Designing a minibinder for a cyclophilin-like protein

The target was a cyclophilin TM1367-like domain-containing protein from Nitrososphaerota.

Target sequence: MSLSRIPVRIEVEGVGSFEGELIRFYAPMTVRALLNMLPIGGAIALWDYAIYFQIELSRGAEKIVRRIKPGDILYWPPGSCIALAFSEASPPAQMVKIGEYKGDYERLRGARAGARIRISKL

Starting binder: DKKKIKKFLKLVEKLQKEFKKAGGDKKKIEKAAKKTYKDLDKIRKGVTDSKARKLANSILDILKEFIGFVRAGKFKDAASILNTAINKLRRFLQ

Backbone model:
Amino acid sequence: MSLSRIPVRIEVEGVGSFEGELIRFYAPMTVRALLNMLPIGGAIALWDYAIYFQIELSRGAEKIVRRIKPGDILYWPPGSCIALAFSEASPPAQMVKIGEYKGDYERLRGARAGARIRISKL
Amino acid sequence: DKKKIKKFLKLVEKLQKEFKKAGGDKKKIEKAAKKTYKDLDKIRKGVTDSKARKLANSILDILKEFIGFVRAGKFKDAASILNTAINKLRRFLQ
């Protein structure tokens, strides 16, 4: 088991599952808080470049990224949301990278608003 | 401060209705959003509870990002983050 990388399973209704990691190096305090909350989930909403869902975390932007890449797992502080990116983009002003997921990113592009997502520790 | 957060919800819901009615008119939407921001900022000044104040500040941040999406013509993203703000306010009031 990696001390800095925590394996997670991501399950999206109507899409399937992906494997990923929460990575402490990107945002140690945010990742620590998220680990204490697993499993997390909810109904997804859509951006042009990501799916996202609200969680019960109220933290500020620990480290802001300027560029989103496919496979990024992100925290969006103003909305208290986790996002899974499937396209490259310039983020809103306050995005925090917290990990990465692997798989066919195009499958997430087909997710429907309101579908359920669940992220759990492996 | 619960009464003040209820006012936040009312005003953001009003903005959402105005956004839907505007039919993609950037100037109309931006004007409504700036008015909403100003009204919410006034209410925020009276919020004393730390959890309520953090929520109020988060909603104001979302409105800034909403205006940015509207200016960029990204109306789907703008609509999505307004819903997020409303849900966040409703969860606080439960």

All structures and binding effects described here were computed, not measured.

The first variant combined I81V and R91G on the binder's fourth helix. Ile81 had rested against the target's Trp47 and Trp76, and Arg91 had formed a salt bridge with its Glu56. The result was predicted to be a much worse binder, with no reliable placement on the target. Reduced hydrophobic contact, the missing charge pair or both could have been responsible.

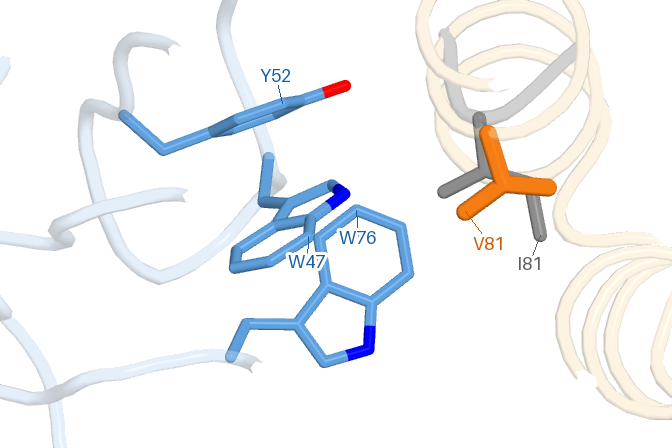
I81V overlaid on the earlier pose near Trp47, Tyr52 and Trp76, with the old side chain gray, the new one orange and target residues blue. Here and below, any dashes link polar atoms that lie close in one sampled model; the description keeps to bonds found in a majority of the models.

D61N and E65H changed the third helix, where Asp61 had touched target Pro78 and Glu65 had leaned on and hydrogen-bonded to target Trp76. Predicted affinity fell sharply, and no dependable complex emerged. Histidine may have been a poor replacement for glutamate's flexible hydrogen-bond acceptor, though either substitution could have mattered.

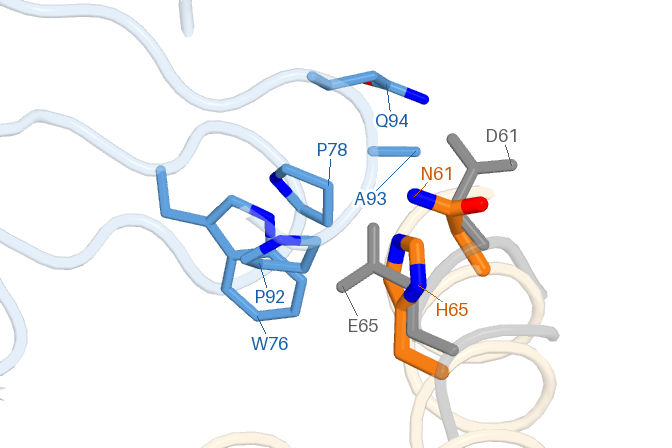
D61N and E65H beside target Trp76, Pro78, Pro92 and Gln94.

Next came S58V and N87Q. The binder's Ser58 had sat against target Pro78, while Asn87 only grazed target Gln54. With this pair included, the binder was expected to fall far short of the starting design. Its position became uncertain, leaving no contacts to explain why.

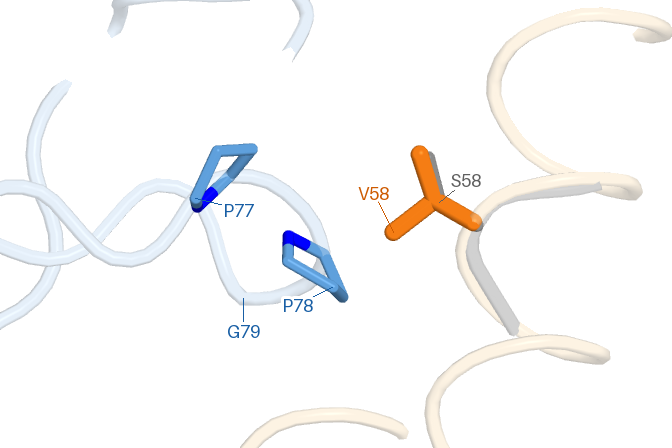
S58V overlaid on the earlier pose near target Pro77, Pro78 and Gly79.

F69Y added a hydroxyl to a third-helix ring that had lain against target Pro92. The prediction was a much better binder. Tyr69 hydrogen-bonded to target Trp47, while the binder's Glu65 exchanged its bond to target Trp76 for one to the Ala93 backbone and gained contact with Pro92. Tyrosine probably suited this spot by adding a polar tip while keeping the aromatic ring. This variant became the working design.

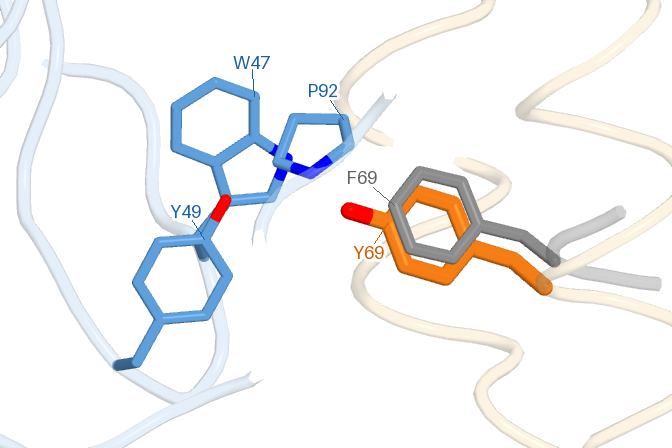
F69Y among target Trp47, Tyr49 and Pro92.

K88M replaced a fourth-helix lysine that had touched target Gly79 and hydrogen-bonded to the target's Ser80 and Pro78 backbone. Computed affinity dropped steeply. Met88, lacking lysine's amino group, kept only the Gly79 contact. The binder also shifted, losing its bonds from Tyr69 to target Trp47 and from Asp61 to target Gln94. That wider rearrangement may have cost more than the lysine's own bonds.

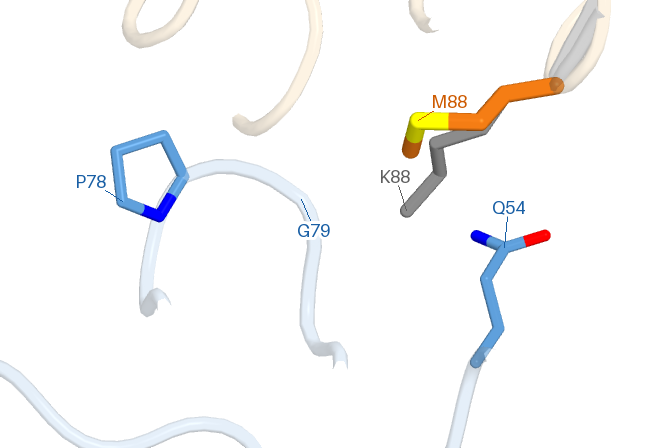
K88M near target Gln54, Pro78 and Gly79, with the old binder overlaid on the new pose.

K76N altered a fourth-helix lysine with no lasting target contact. As long as it carried this substitution, the binder was predicted to trail the working design badly, and it could not be placed reliably. The contacts did not explain this, though asparagine's low helix propensity might have contributed.

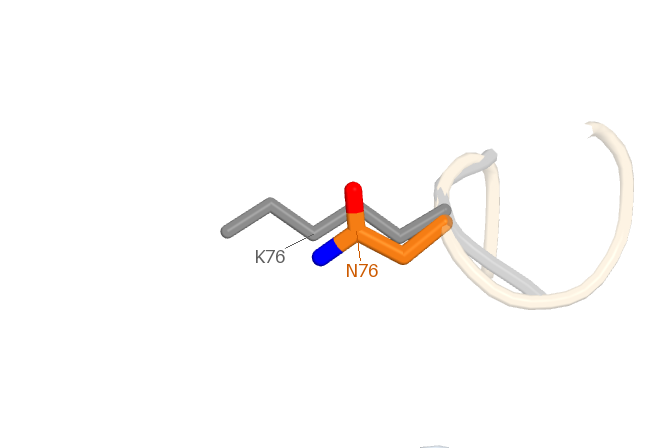
K76N overlaid on the earlier pose, with no target residue near enough to draw.

T84Y was paired with K88N. Thr84 had hydrogen-bonded to target Tyr52 and Gln54 and touched Gly79, while Lys88 had engaged the target from Pro78 to Ser80. This was modelled as a far poorer binder, without a clear docking position. A bulky ring may have crowded the interface, or the shorter asparagine may have missed lysine's partners.

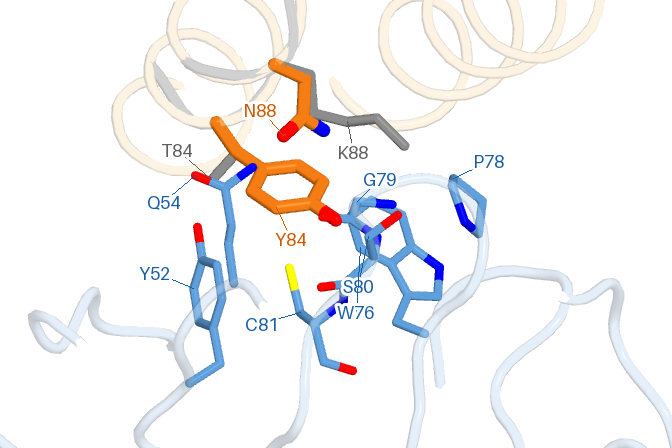
T84Y and K88N overlaid on the earlier pose near target Tyr52, Gln54, Pro78 and Gly79.

K26A trimmed a second-helix lysine that had no regular partner on the target. Predicted affinity stayed about level. Alanine made no steady contact either, and the loss of a contact between binder Arg91 and target Glu56 apparently mattered little. The substitution was not kept.

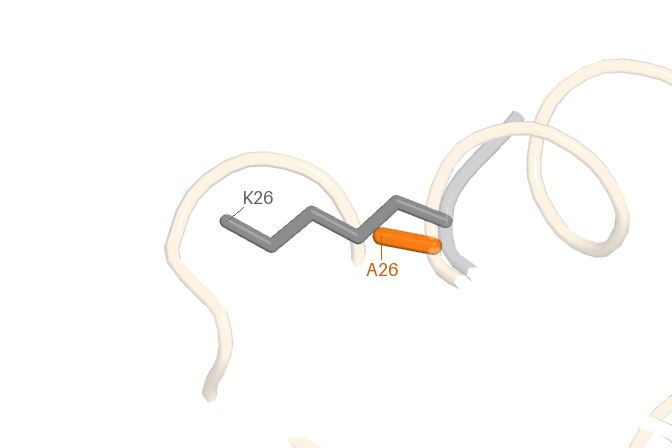
K26A, with no target residue within drawing distance.

The next variant combined S58N with K88M. The binder's Ser58 had touched target Pro78, and Lys88 had contacted the target's Pro78, Gly79 and Ser80. With both substitutions included, the binder was expected to outbind the working design. Asn58 stayed against Pro78 and Met88 against Gly79. Binder Tyr69 switched its hydrogen bond from target Trp47 to Tyr49, and Glu65 bonded to target Trp76 and the Gln94 backbone instead of Ala93. Since K88M alone had fared badly, Asn58 seemed to make the difference, although its own contact did not show how. Both joined F69Y in the working design.

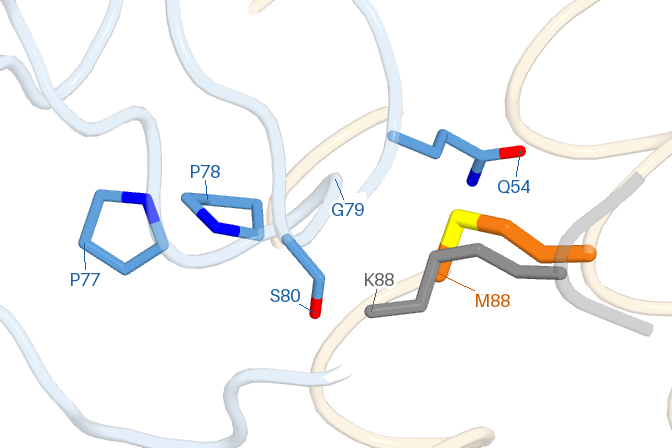
K88M beside target Gln54, Pro78, Gly79 and Ser80.

N58I and I62W changed two third-helix residues that had met target Pro78, with Ile62 also touching target Trp76. The calculation pointed to a much weaker binder and gave no trustworthy arrangement. Tryptophan may have been too large for the space by those rings, although losing Asn58 could also have hurt.

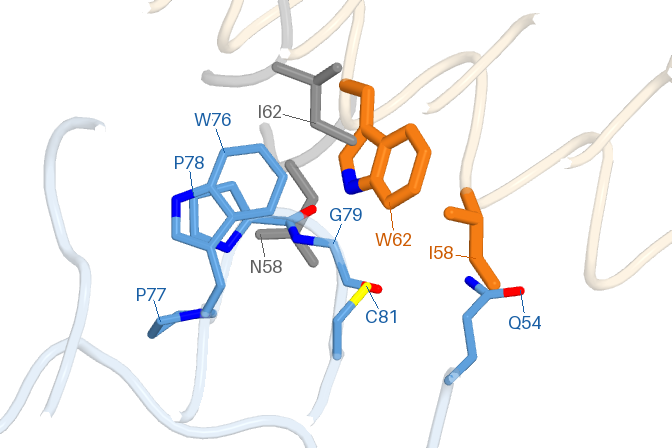
N58I and I62W near target Trp76, Pro77, Pro78 and Gly79.

S80Y enlarged the binder's Ser80, which had hydrogen-bonded from the fourth helix to target Tyr52 and the Leu46 backbone. Modelled affinity went far down. Tyr80 lay against target Trp47 and Asp48 without those bonds, and binder Asp77 lost its contact with Trp47 and its bond to the Asp48 backbone. The ring probably could not fit where serine's small hydroxyl had.

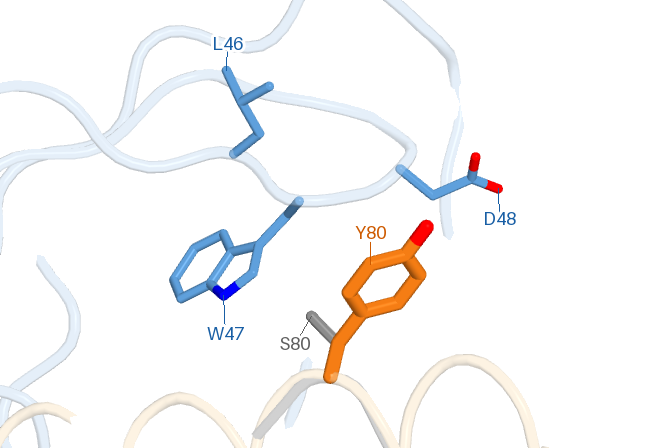
S80Y near target Leu46, Trp47 and Asp48, with the old binder overlaid on the new pose.

I62L moved a branch in the side chain that had nestled against target Trp76 and Pro78. With leucine there, the binder was predicted to lag far behind the working design, and no convincing complex formed. Because the two residues are alike in size and hydrophobicity, isoleucine's shape was probably what mattered.

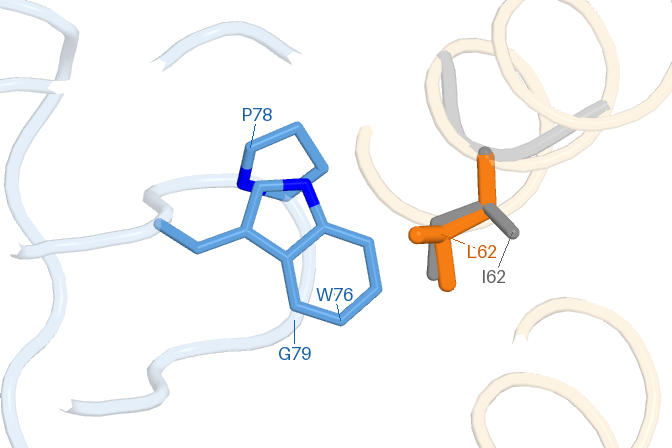
I62L overlaid on the earlier pose near target Trp76, Pro78 and Gly79.

Y69L came with I81V. Tyr69 had bonded to target Tyr49 and touched Pro91 and Pro92, while Ile81 had met target Trp47 and Trp76. The prediction was a considerably worse binder. Val81 still reached both tryptophans, but Leu69 found no steady partner, and binder Glu65 lost its bonds to target Trp76 and Gln94. This suggested that losing tyrosine was costly, without ruling out a part for valine.

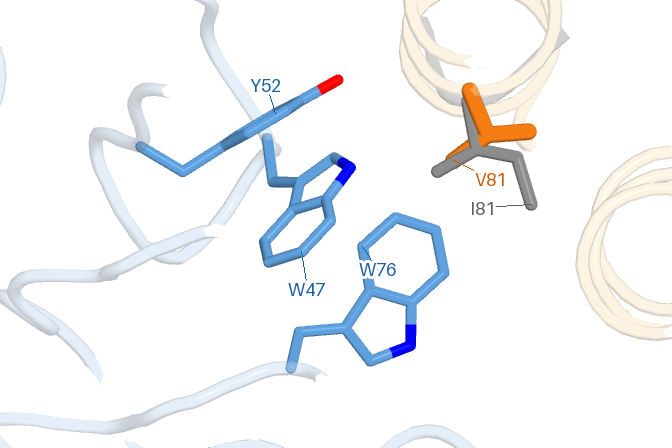
I81V beside target Trp47, Tyr52 and Trp76.

S80F replaced the binder serine that had bonded to target Leu46 and Tyr52. Computed affinity plunged, and the binder's placement was unresolved. As with tyrosine, the likely trouble was a large ring at a site suited to a small hydrogen-bonding group.

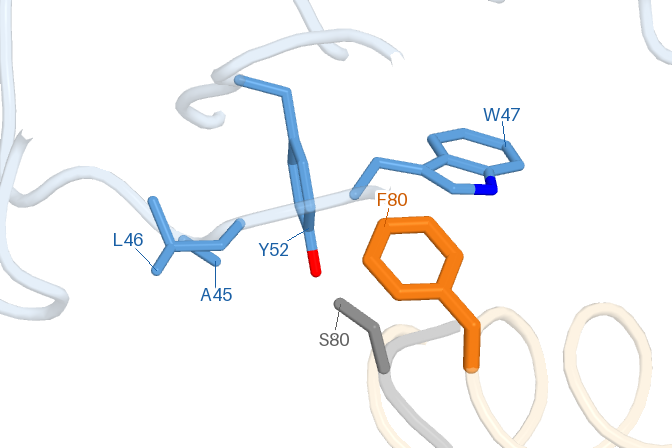
S80F among target Ala45, Leu46, Trp47 and Tyr52.

E65K and I81Y were made together. Glu65 had contacted target Trp76 and the loop from Pro92 to Gln94, and Ile81 had touched target Trp47 and Trp76. With these included, the binder was expected to underperform the working design by a wide margin. No reliable complex appeared, perhaps because lysine could not accept hydrogen bonds as glutamate had, or because tyrosine crowded the tryptophans.

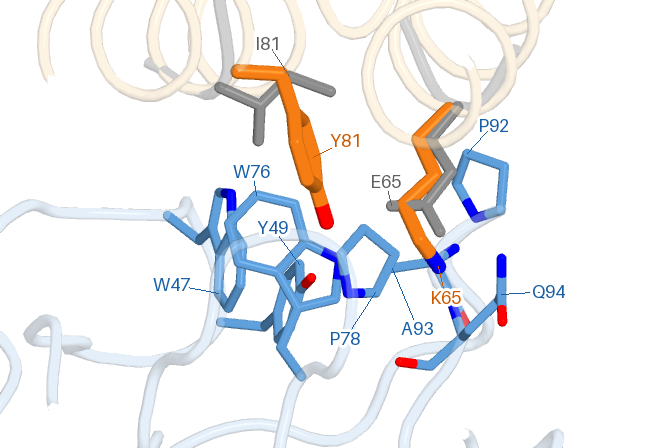
E65K and I81Y overlaid on the earlier pose near target Trp47, Trp76, Pro92 and Gln94.

N58L and D61V made two binder residues that had touched target Pro78 hydrophobic. The result was predicted to be a far weaker binder, with no well-defined position. This patch may have favored short polar side chains, though the two effects could not be separated.

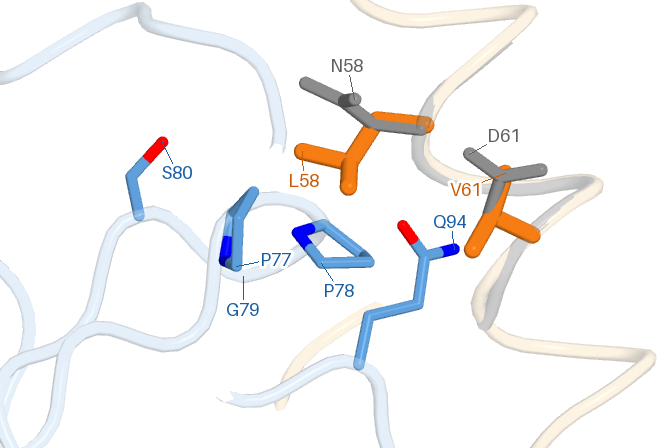
N58L and D61V overlaid on the earlier pose near target Pro77, Pro78 and Gln94.

The best design overall carried S58N, F69Y and K88M. It was predicted to bind far better than the starting design, through a confidently modelled interface.

Final binder: DKKKIKKFLKLVEKLQKEFKKAGGDKKKIEKAAKKTYKDLDKIRKGVTDSKARKLANNILDILKEFIGYVRAGKFKDAASILNTAINMLRRFLQ

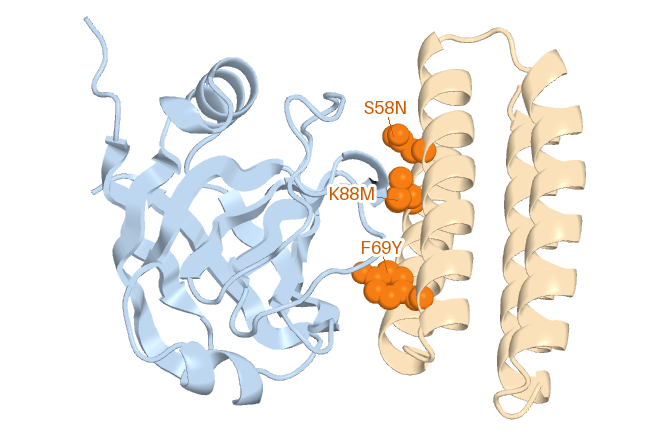
The final complex, with the target pale blue, the binder pale orange and the side chains changed from the start as orange spheres.

The predictions favored a binder whose third and fourth helices covered the target's Trp47, Trp76 and Pro78. Binder Ile62 and Ile81 supplied the hydrophobic center, and even leucine was a poor substitute at 62. Around them, the binder did best with hydrogen-bonding side chains: Glu65 toward target Trp76 and Gln94, aromatic Tyr69 toward target Tyr49 and Pro92, and small Ser80 and Thr84 toward target Tyr52. The short polar Asn58 and Asp61 met target Pro78, and Met88 was favored only alongside Asn58.

The clearest things to avoid in the binder, by these predictions, were aromatic rings at 80, leucine at 62 and asparagine at 76, even though Lys76 made no steady target contact. Large rings at 62, 81 or 84, hydrophobic residues at 58 or 61, valine at 81, leucine at 69 and replacements for Glu65 were also disfavored, but only tested in pairs, so their individual costs remained uncertain.